The target is valyl-tRNA synthetase from Alphaproteobacteria.

Target sequence: MEINTVNPRDFQVIQGYGDGGFRISGQRHEGPVLVLPSRTLAWPVFDLAAATAESFSALADERPPIEVLLLGTGARMRTIAPSLRRALRDLYGVTVEVMDSGAACRTYNVLVAELRPVAAALLATGP

Starting minibinder sequence: MSDEAREVLDAAGDLSPTALRIVKLLLRRLKEFPVNVENDSGEMVPVMESAAQIARAARGLSPEVKADELFSKLADVLDQAIRAAQ

Backbone model:
């Protein structure tokens, strides 16, 4: 799936998703990713049930501080434990919004283009 | 505020404050595109009518499921609207 985007600034923009990965700011990324306005990182979470607050530790380094974390749960929306949601708020100051990864990609691009301090933690959608 | 925007905001009334802010941002962007888009029935309708249809279909969903539905569908309408306006 390709997303029609414009990248007028130096922030990361998600250009496509599918086939186990993402195309972000002109580069292909395989597997799960953590997308920040300043950079995209490999995200070592392949199973949502294994995610902990430490899985998101790169959020602590981003400036300005991230306010909204979009959690893309893969091809389908899945839930996360209330304790994880609370831990992310307490440790990093983020409000988590959970959605399928395609929705997360589109919503991230809208928010980052509006200069909102948003991050996207994305499981891949598969082939 | 238009009737369509009010319908979307009414549907989003039980969402978290952050989810509501995202919906409001999507609505603000959608209003910029006075074009037609294809709805779920294959019918070409104005962008804001499509948004209202999405909101009506999302009524009755739990807040978490409704938020996902609204984010996904409204962002998709916005992507279509941007393409149609080019």
């Amino acid at each position: 799936m390709e997303i029609n985007t414009v990248n007028p600034r130096d922030f990361q923009v998600i250009q496509g998703y599918g086939d186990g990965g993402f195309r972000i700011s002109g580069q292909r990324h395989e597997g799960p990713v953590l997308v920040l306005p300043s950079r995209t990182l490999a995200w070592p979470v392949f199973d949502l049930a294994a995610a902990t607050a430490e899985s998101f530790s790169a959020l602590a380094d981003e400036r300005p501080p991230i306010e909204v974390l979009l959690l893309g749960t893969g091809a389908r929306m899945r839930t996360i434990a209330p304790s994880l949601r609370r831990a992310l708020r307490d440790l990093y100051g983020v409000t988590v919004e959970v959605m399928d990864s395609g929705a997360a990609c589109r919503t991230y691009n809208v928010l980052v283009a509006e200069l909102r301090p948003v991050a996207a933690a994305l499981l891949a959608t598969g082939p | 505020m238009s009737d369509e925007a009010r319908e979307v905001l009414d549907a989003a009334g039980d969402l978290s404050p952050t989810a509501l802010r995202i919906v409001k941002l999507l609505l603000r962007r959608l209003k910029e595109f006075p074009v037609n888009v294809e709805n779920d029935s294959g019918e070409m309708v104005p962008v804001m009518e499509s948004a209202a249809q999405i909101a009506r279909a999302a009524r009755g969903l739990s807040p978490e499921v409704k938020a996902d539905e609204l984010f996904s569908k409204l962002a998709d309408v916005l992507d279509q609207a941007i393409r149609a306006a080019q």

All structures and binding changes described here are computational predictions, not experimental observations.

In trial 1, the binder mutation L78A appears inconsequential for predicted binding and is not kept. L78, in helix 4, only grazes target V110, so shortening it may cost little, although the variant's placement is uncertain.

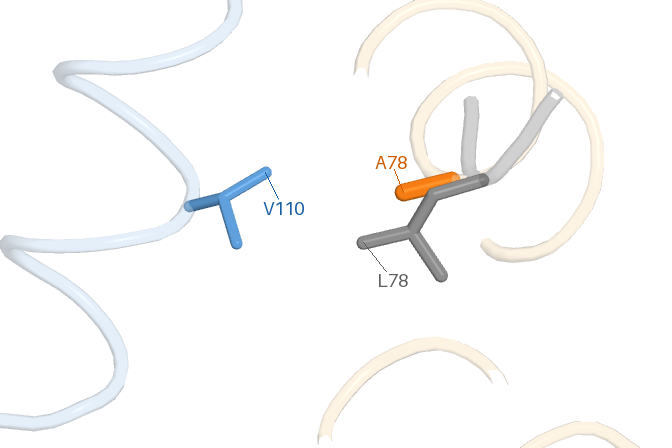
L78A near target V110, with the old side chain in gray, the new one in orange and target residues in blue. The close-ups each come from a single predicted structure, whose polar contacts are dashed; the text goes by what most predictions agree on, which may be fewer bonds.

For F71V, in trial 2, the computed call is no real difference, and the starting design stays. The helix 4 phenylalanine lies against target E97 and M99. Valine keeps M99 and exchanges E97 for target T107, which may offset the loss of the ring.

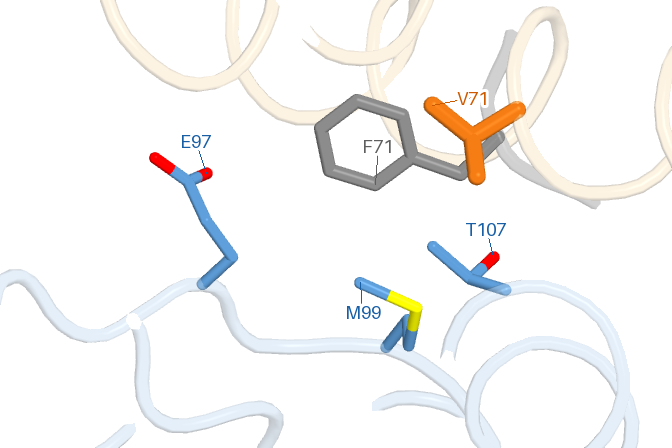
F71V with target E97, M99 and T107.

In trial 3, the binder with A19Y is a weaker predicted hit than the starting design. A19, in helix 2, makes a backbone hydrogen bond to target E97. A bulky ring may not fit at such close range, but the variant has no reliable pose to confirm this.

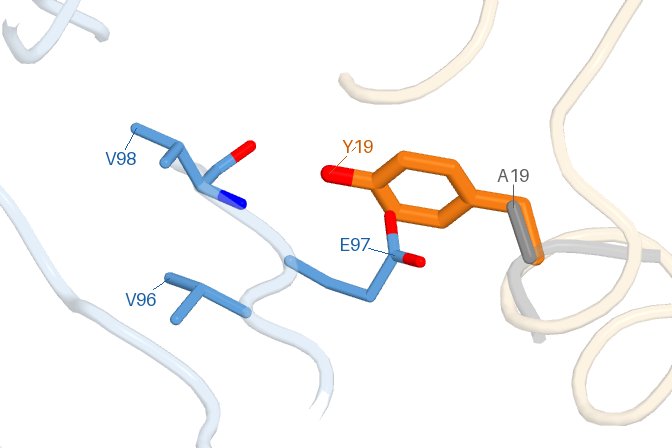
A19Y, laid onto the earlier design's pose, with target V96, E97 and V98.

When L25I is applied in trial 4, binding is expected to strengthen, and the mutation is carried forward. Leucine at this helix 2 position rests against target L111 and E114. Isoleucine keeps both and also reaches target R116, suggesting that its branching fits the surface better while remaining hydrophobic.

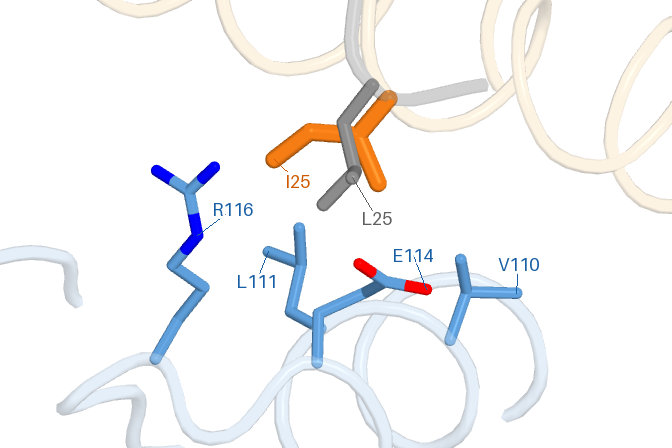
L25I with target V110, L111, E114 and R116.

In trial 5, S72L appears detrimental to predicted binding and is dropped. The helix 4 serine sits at the edge of target D100 and A103, whereas leucine presses against A103. That contact brings no net benefit, perhaps because a larger nonpolar group is poorly suited beside the charged D100.

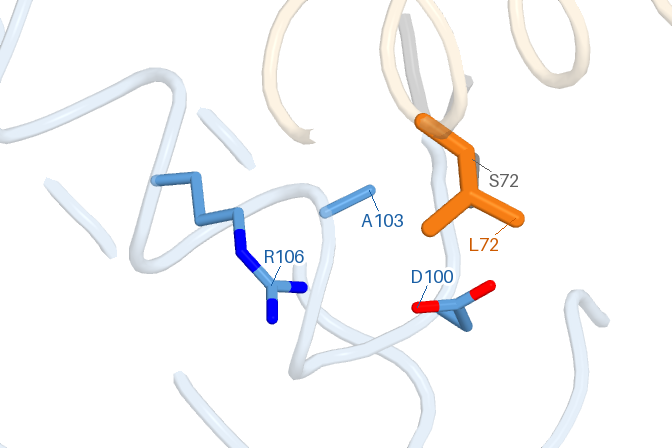
S72L with target D100, A103 and R106.

For R29H with E64L, in trial 6, the computed call is about even, and neither is kept. In helix 2, R29 only brushes target V110 and E114, while histidine packs against both and hydrogen-bonds to E114. In helix 4, position 64 skims target M77 with either side chain. Binder R83 also gains a hydrogen bond to the backbone of target E2. The contacts do not explain why these additions yield no advantage.

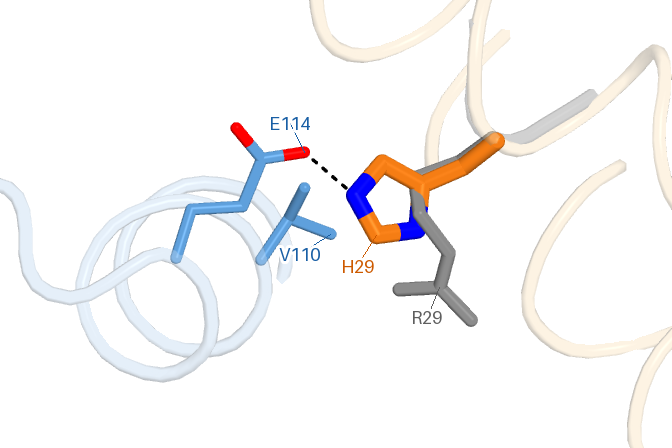
R29H with target V110 and E114.

In trial 7, the binder with I25K is a far weaker predicted hit than the best design so far. Isoleucine contacts target L111, E114 and R116, while the lysine variant cannot be placed reliably. Lost hydrophobic packing and a positive charge near R116 may outweigh any attraction to E114.

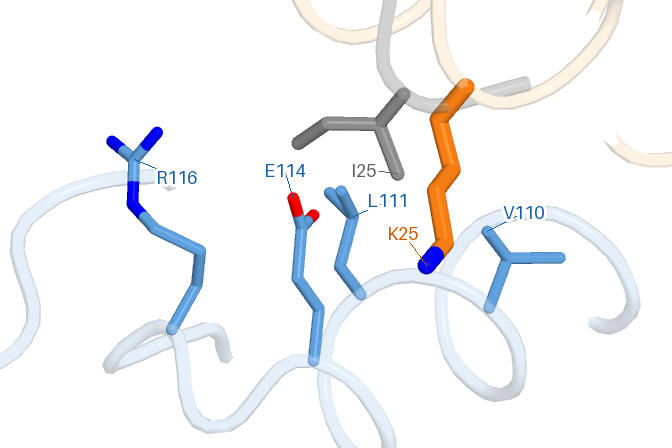
I25K with target V110, L111, E114 and R116.

When T18H and D76K are applied in trial 8, binding is expected to weaken sharply, and both are discarded. T18, in helix 2, nestles against the target's strand residues V68, T95 and E97, while D76, in helix 4, hardly reaches target R106. Histidine could crowd the strands and lysine could repel R106, but the new pose is uncertain and the two effects cannot be separated.

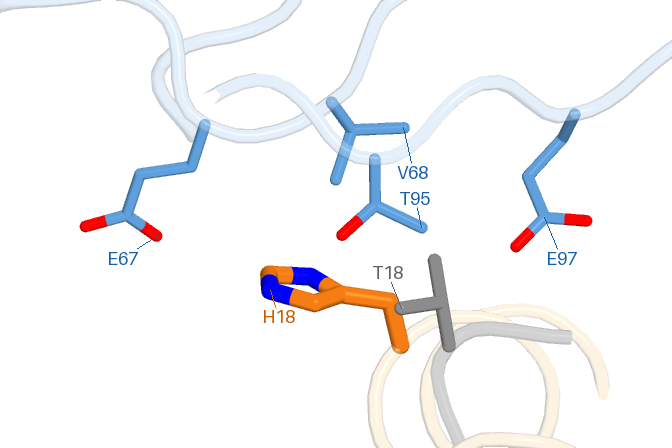
T18H with target E67, V68, T95 and E97.

In trial 9, A19N appears highly detrimental to predicted binding and is rejected. No dependable pose shows what becomes of alanine's backbone hydrogen bond to target E97. Since both an aromatic and a modest polar replacement fare poorly, the likely constraint is size.

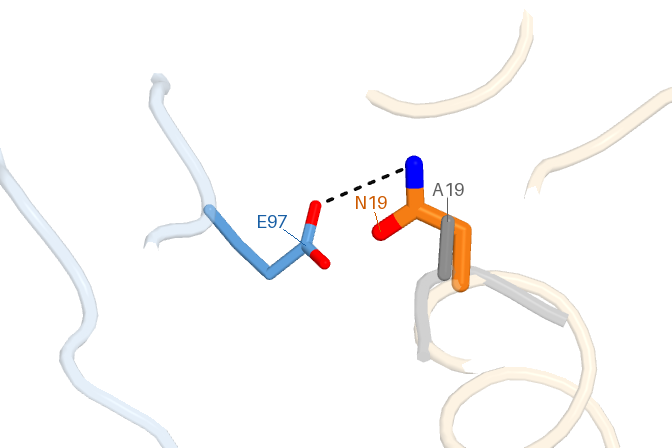
A19N with target E97.

For I25E, in trial 10, the computed call is worse, so isoleucine stays. Glutamate retains packing against target L111 and forms a salt bridge with target R116, but puts a negative charge beside target E114. Together with I25K, this suggests that a site flanked by opposite charges is best filled by a nonpolar side chain.

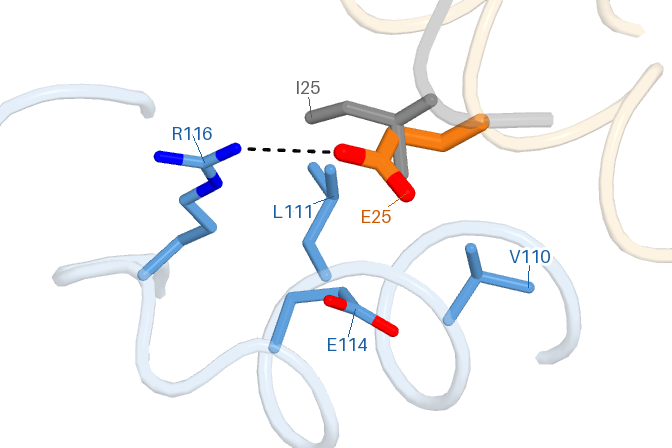
I25E with target V110, L111, E114 and R116.

In trial 11, the binder with D68A is a far stronger predicted hit and becomes the best design so far. The helix 4 aspartate touches target M77 and hydrogen-bonds to the backbone of target D100, but lies close to that residue's own negative charge. Alanine instead packs against target M99. Binder F71 gains contact with target E97 as binder I22 loses it, and binder S72 now meets target A103 and hydrogen-bonds to target R106. Relieving the repulsion plausibly lets helix 4 settle better, more than repaying the lost hydrogen bond.

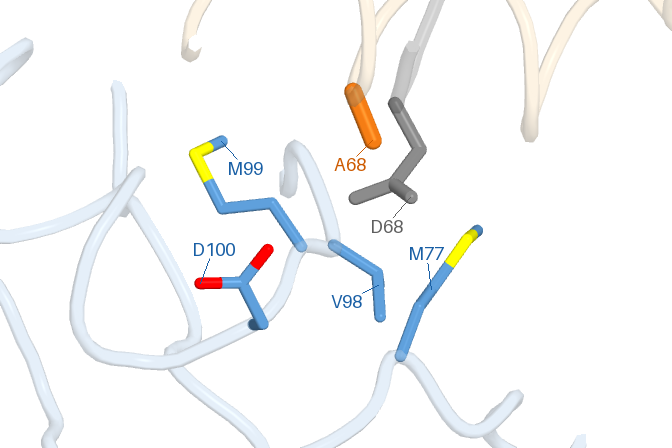
D68A with target M77, V98, M99 and D100.

When L26V and L78A are applied in trial 12, binding is expected to weaken greatly, and neither is kept. Both leucines, from helices 2 and 4, now lie against target V110. Valine scarcely reaches it, alanine makes no lasting target contact, and binder E32 comes near the like charge of target E114. Uncovering V110 is a plausible cause. L78A alone is neutral in trial 1, but L78 is less engaged there, so the loss cannot be assigned solely to L26V.

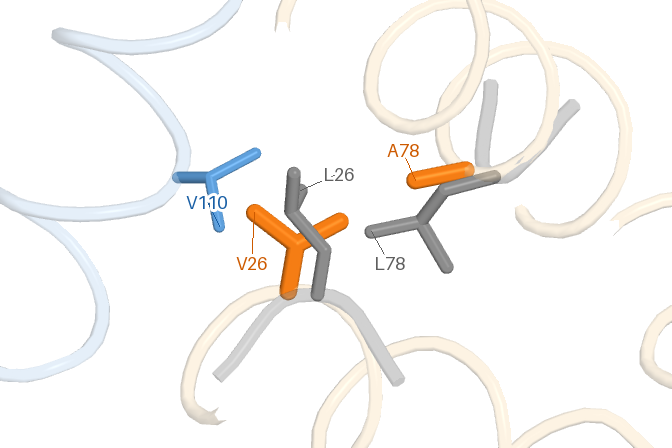
L26V and L78A with target V110.

In trial 13, the helix 4 pair V65I and A68F appears strongly detrimental to predicted binding and is dropped. Position 65 loses its faint contact with target M77. Where alanine meets only target M99, phenylalanine spreads across M77, M99 and D100. Binder I22 regains target E97, but binder S72 loses its hold on target A103 and R106. The ring may prop the helix away from the target, although neither mutation is tested alone.

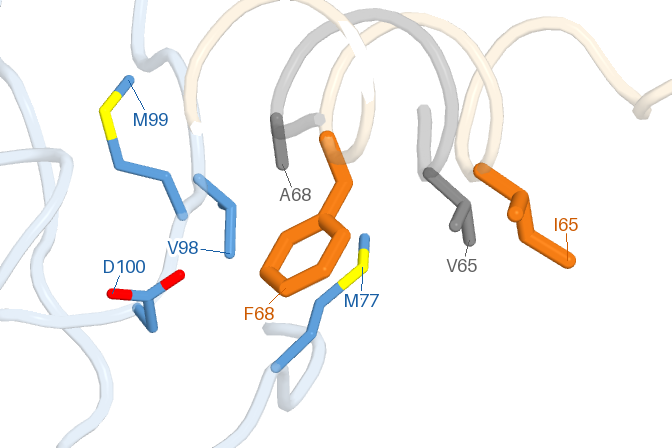
A68F and V65I with target M77, V98, M99 and D100.

For L26F with A75T, in trial 14, the computed call is far better, and both are carried forward. Phenylalanine extends the helix 2 contact from target V110 to T107 as well. In helix 4, threonine keeps alanine's packing against target R106 and adds a hydrogen bond to it. Binder S72 trades its earlier contacts with target A103 and R106 for a hydrogen bond to D100 and a backbone hydrogen bond with R106, while binder I25 leaves target R116. Broader packing and new polar contacts may both contribute, in unknown shares.

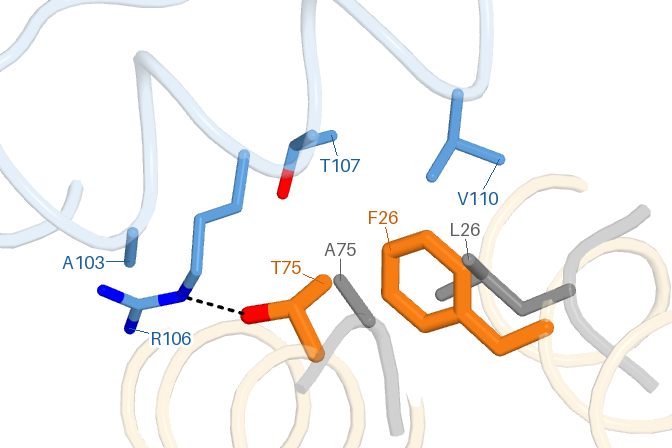
A75T and L26F with target A103, R106, T107 and V110.

In trial 15, the binder with E64N is a weaker predicted hit than the best design so far. Glutamate lies along target M77 and forms a salt bridge with target R85. The shorter, neutral asparagine loses the bridge and most of the packing, which probably accounts for the decline.

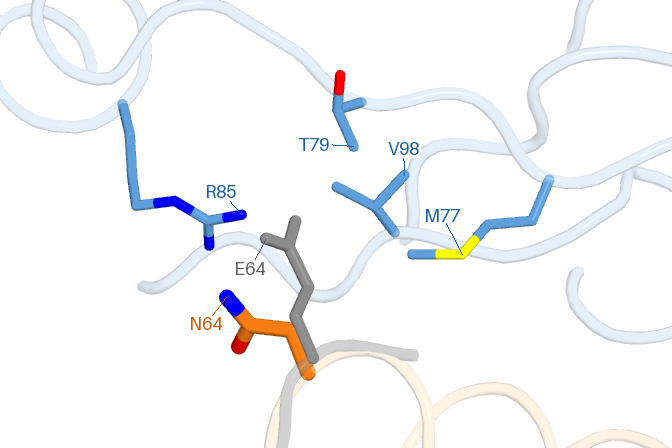
E64N with target M77, T79, R85 and V98.

When T75D and D76R are applied in trial 16, binding is expected to weaken severely, and both are rejected. At position 75, a salt bridge replaces the hydrogen bond to target R106 and packing extends to target A103, but the new charge sits near target D100. Position 76 goes from grazing R106 to forming a salt bridge with D100. Binder R21 and I22 gain contacts, yet binder F26 leaves target T107 and V110, and binder E64 leaves target M77. The new charge pairs seem to shift the binder at the expense of more useful packing.

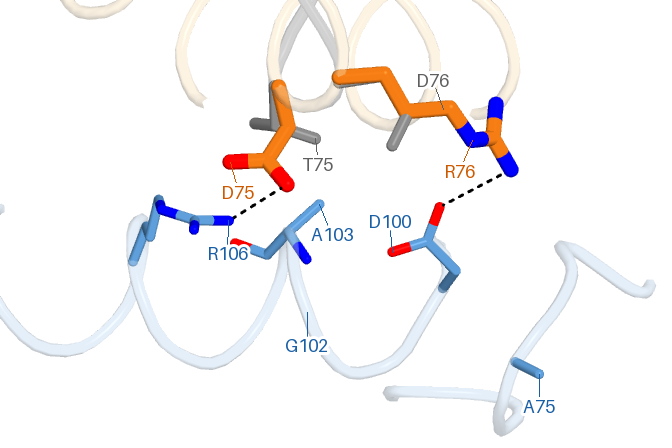
T75D and D76R, with the old binder laid onto the new pose, beside target A75, D100, G102, A103 and R106.

The best design overall is that of trial 14. It carries L25I, L26F, D68A and A75T, has a confidently modelled interface, and is predicted to bind far better than the start.

Final sequence: MSDEAREVLDAAGDLSPTALRIVKIFLRRLKEFPVNVENDSGEMVPVMESAAQIARAARGLSPEVKAAELFSKLTDVLDQAIRAAQ

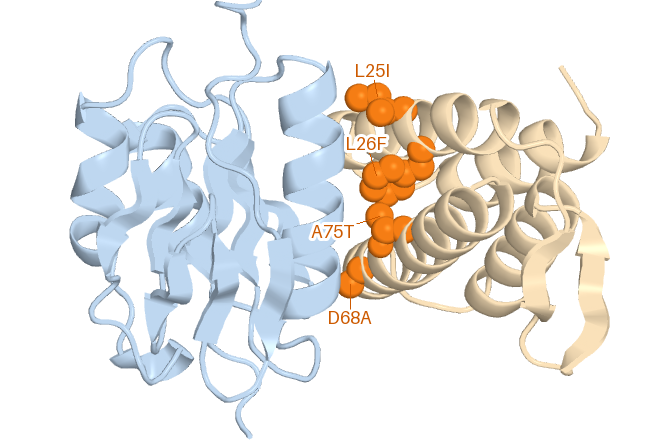
The final complex, with the target in pale blue, the binder in pale orange and side chains that differ from the start as orange spheres.

Against this target, the predictions favor an interface carried by binder helices 2 and 4. On the helix 2 side, loop residue S16 hydrogen-bonds to target E97, T18 sits on the target's strands, and position 19 is best left as small as alanine. Binder I22 covers target L111, and binder R28 pairs with target E114. Position 25 favors isoleucine over leucine or either charge, and position 26 appears to suit a large hydrophobic side chain over target T107 and V110.

On helix 4, the predictions favor glutamate at 64 for target R85, a small uncharged residue at 68 against target M77 and M99, and small polar residues at 72 and 75 for target D100 and R106. Position 71 covers target M99, with phenylalanine and valine comparable in the starting design. They disfavor negative charge near target D100, added bulk at 19, 72 and probably 68, reduced coverage of target V110, and salt bridges gained at the cost of existing packing.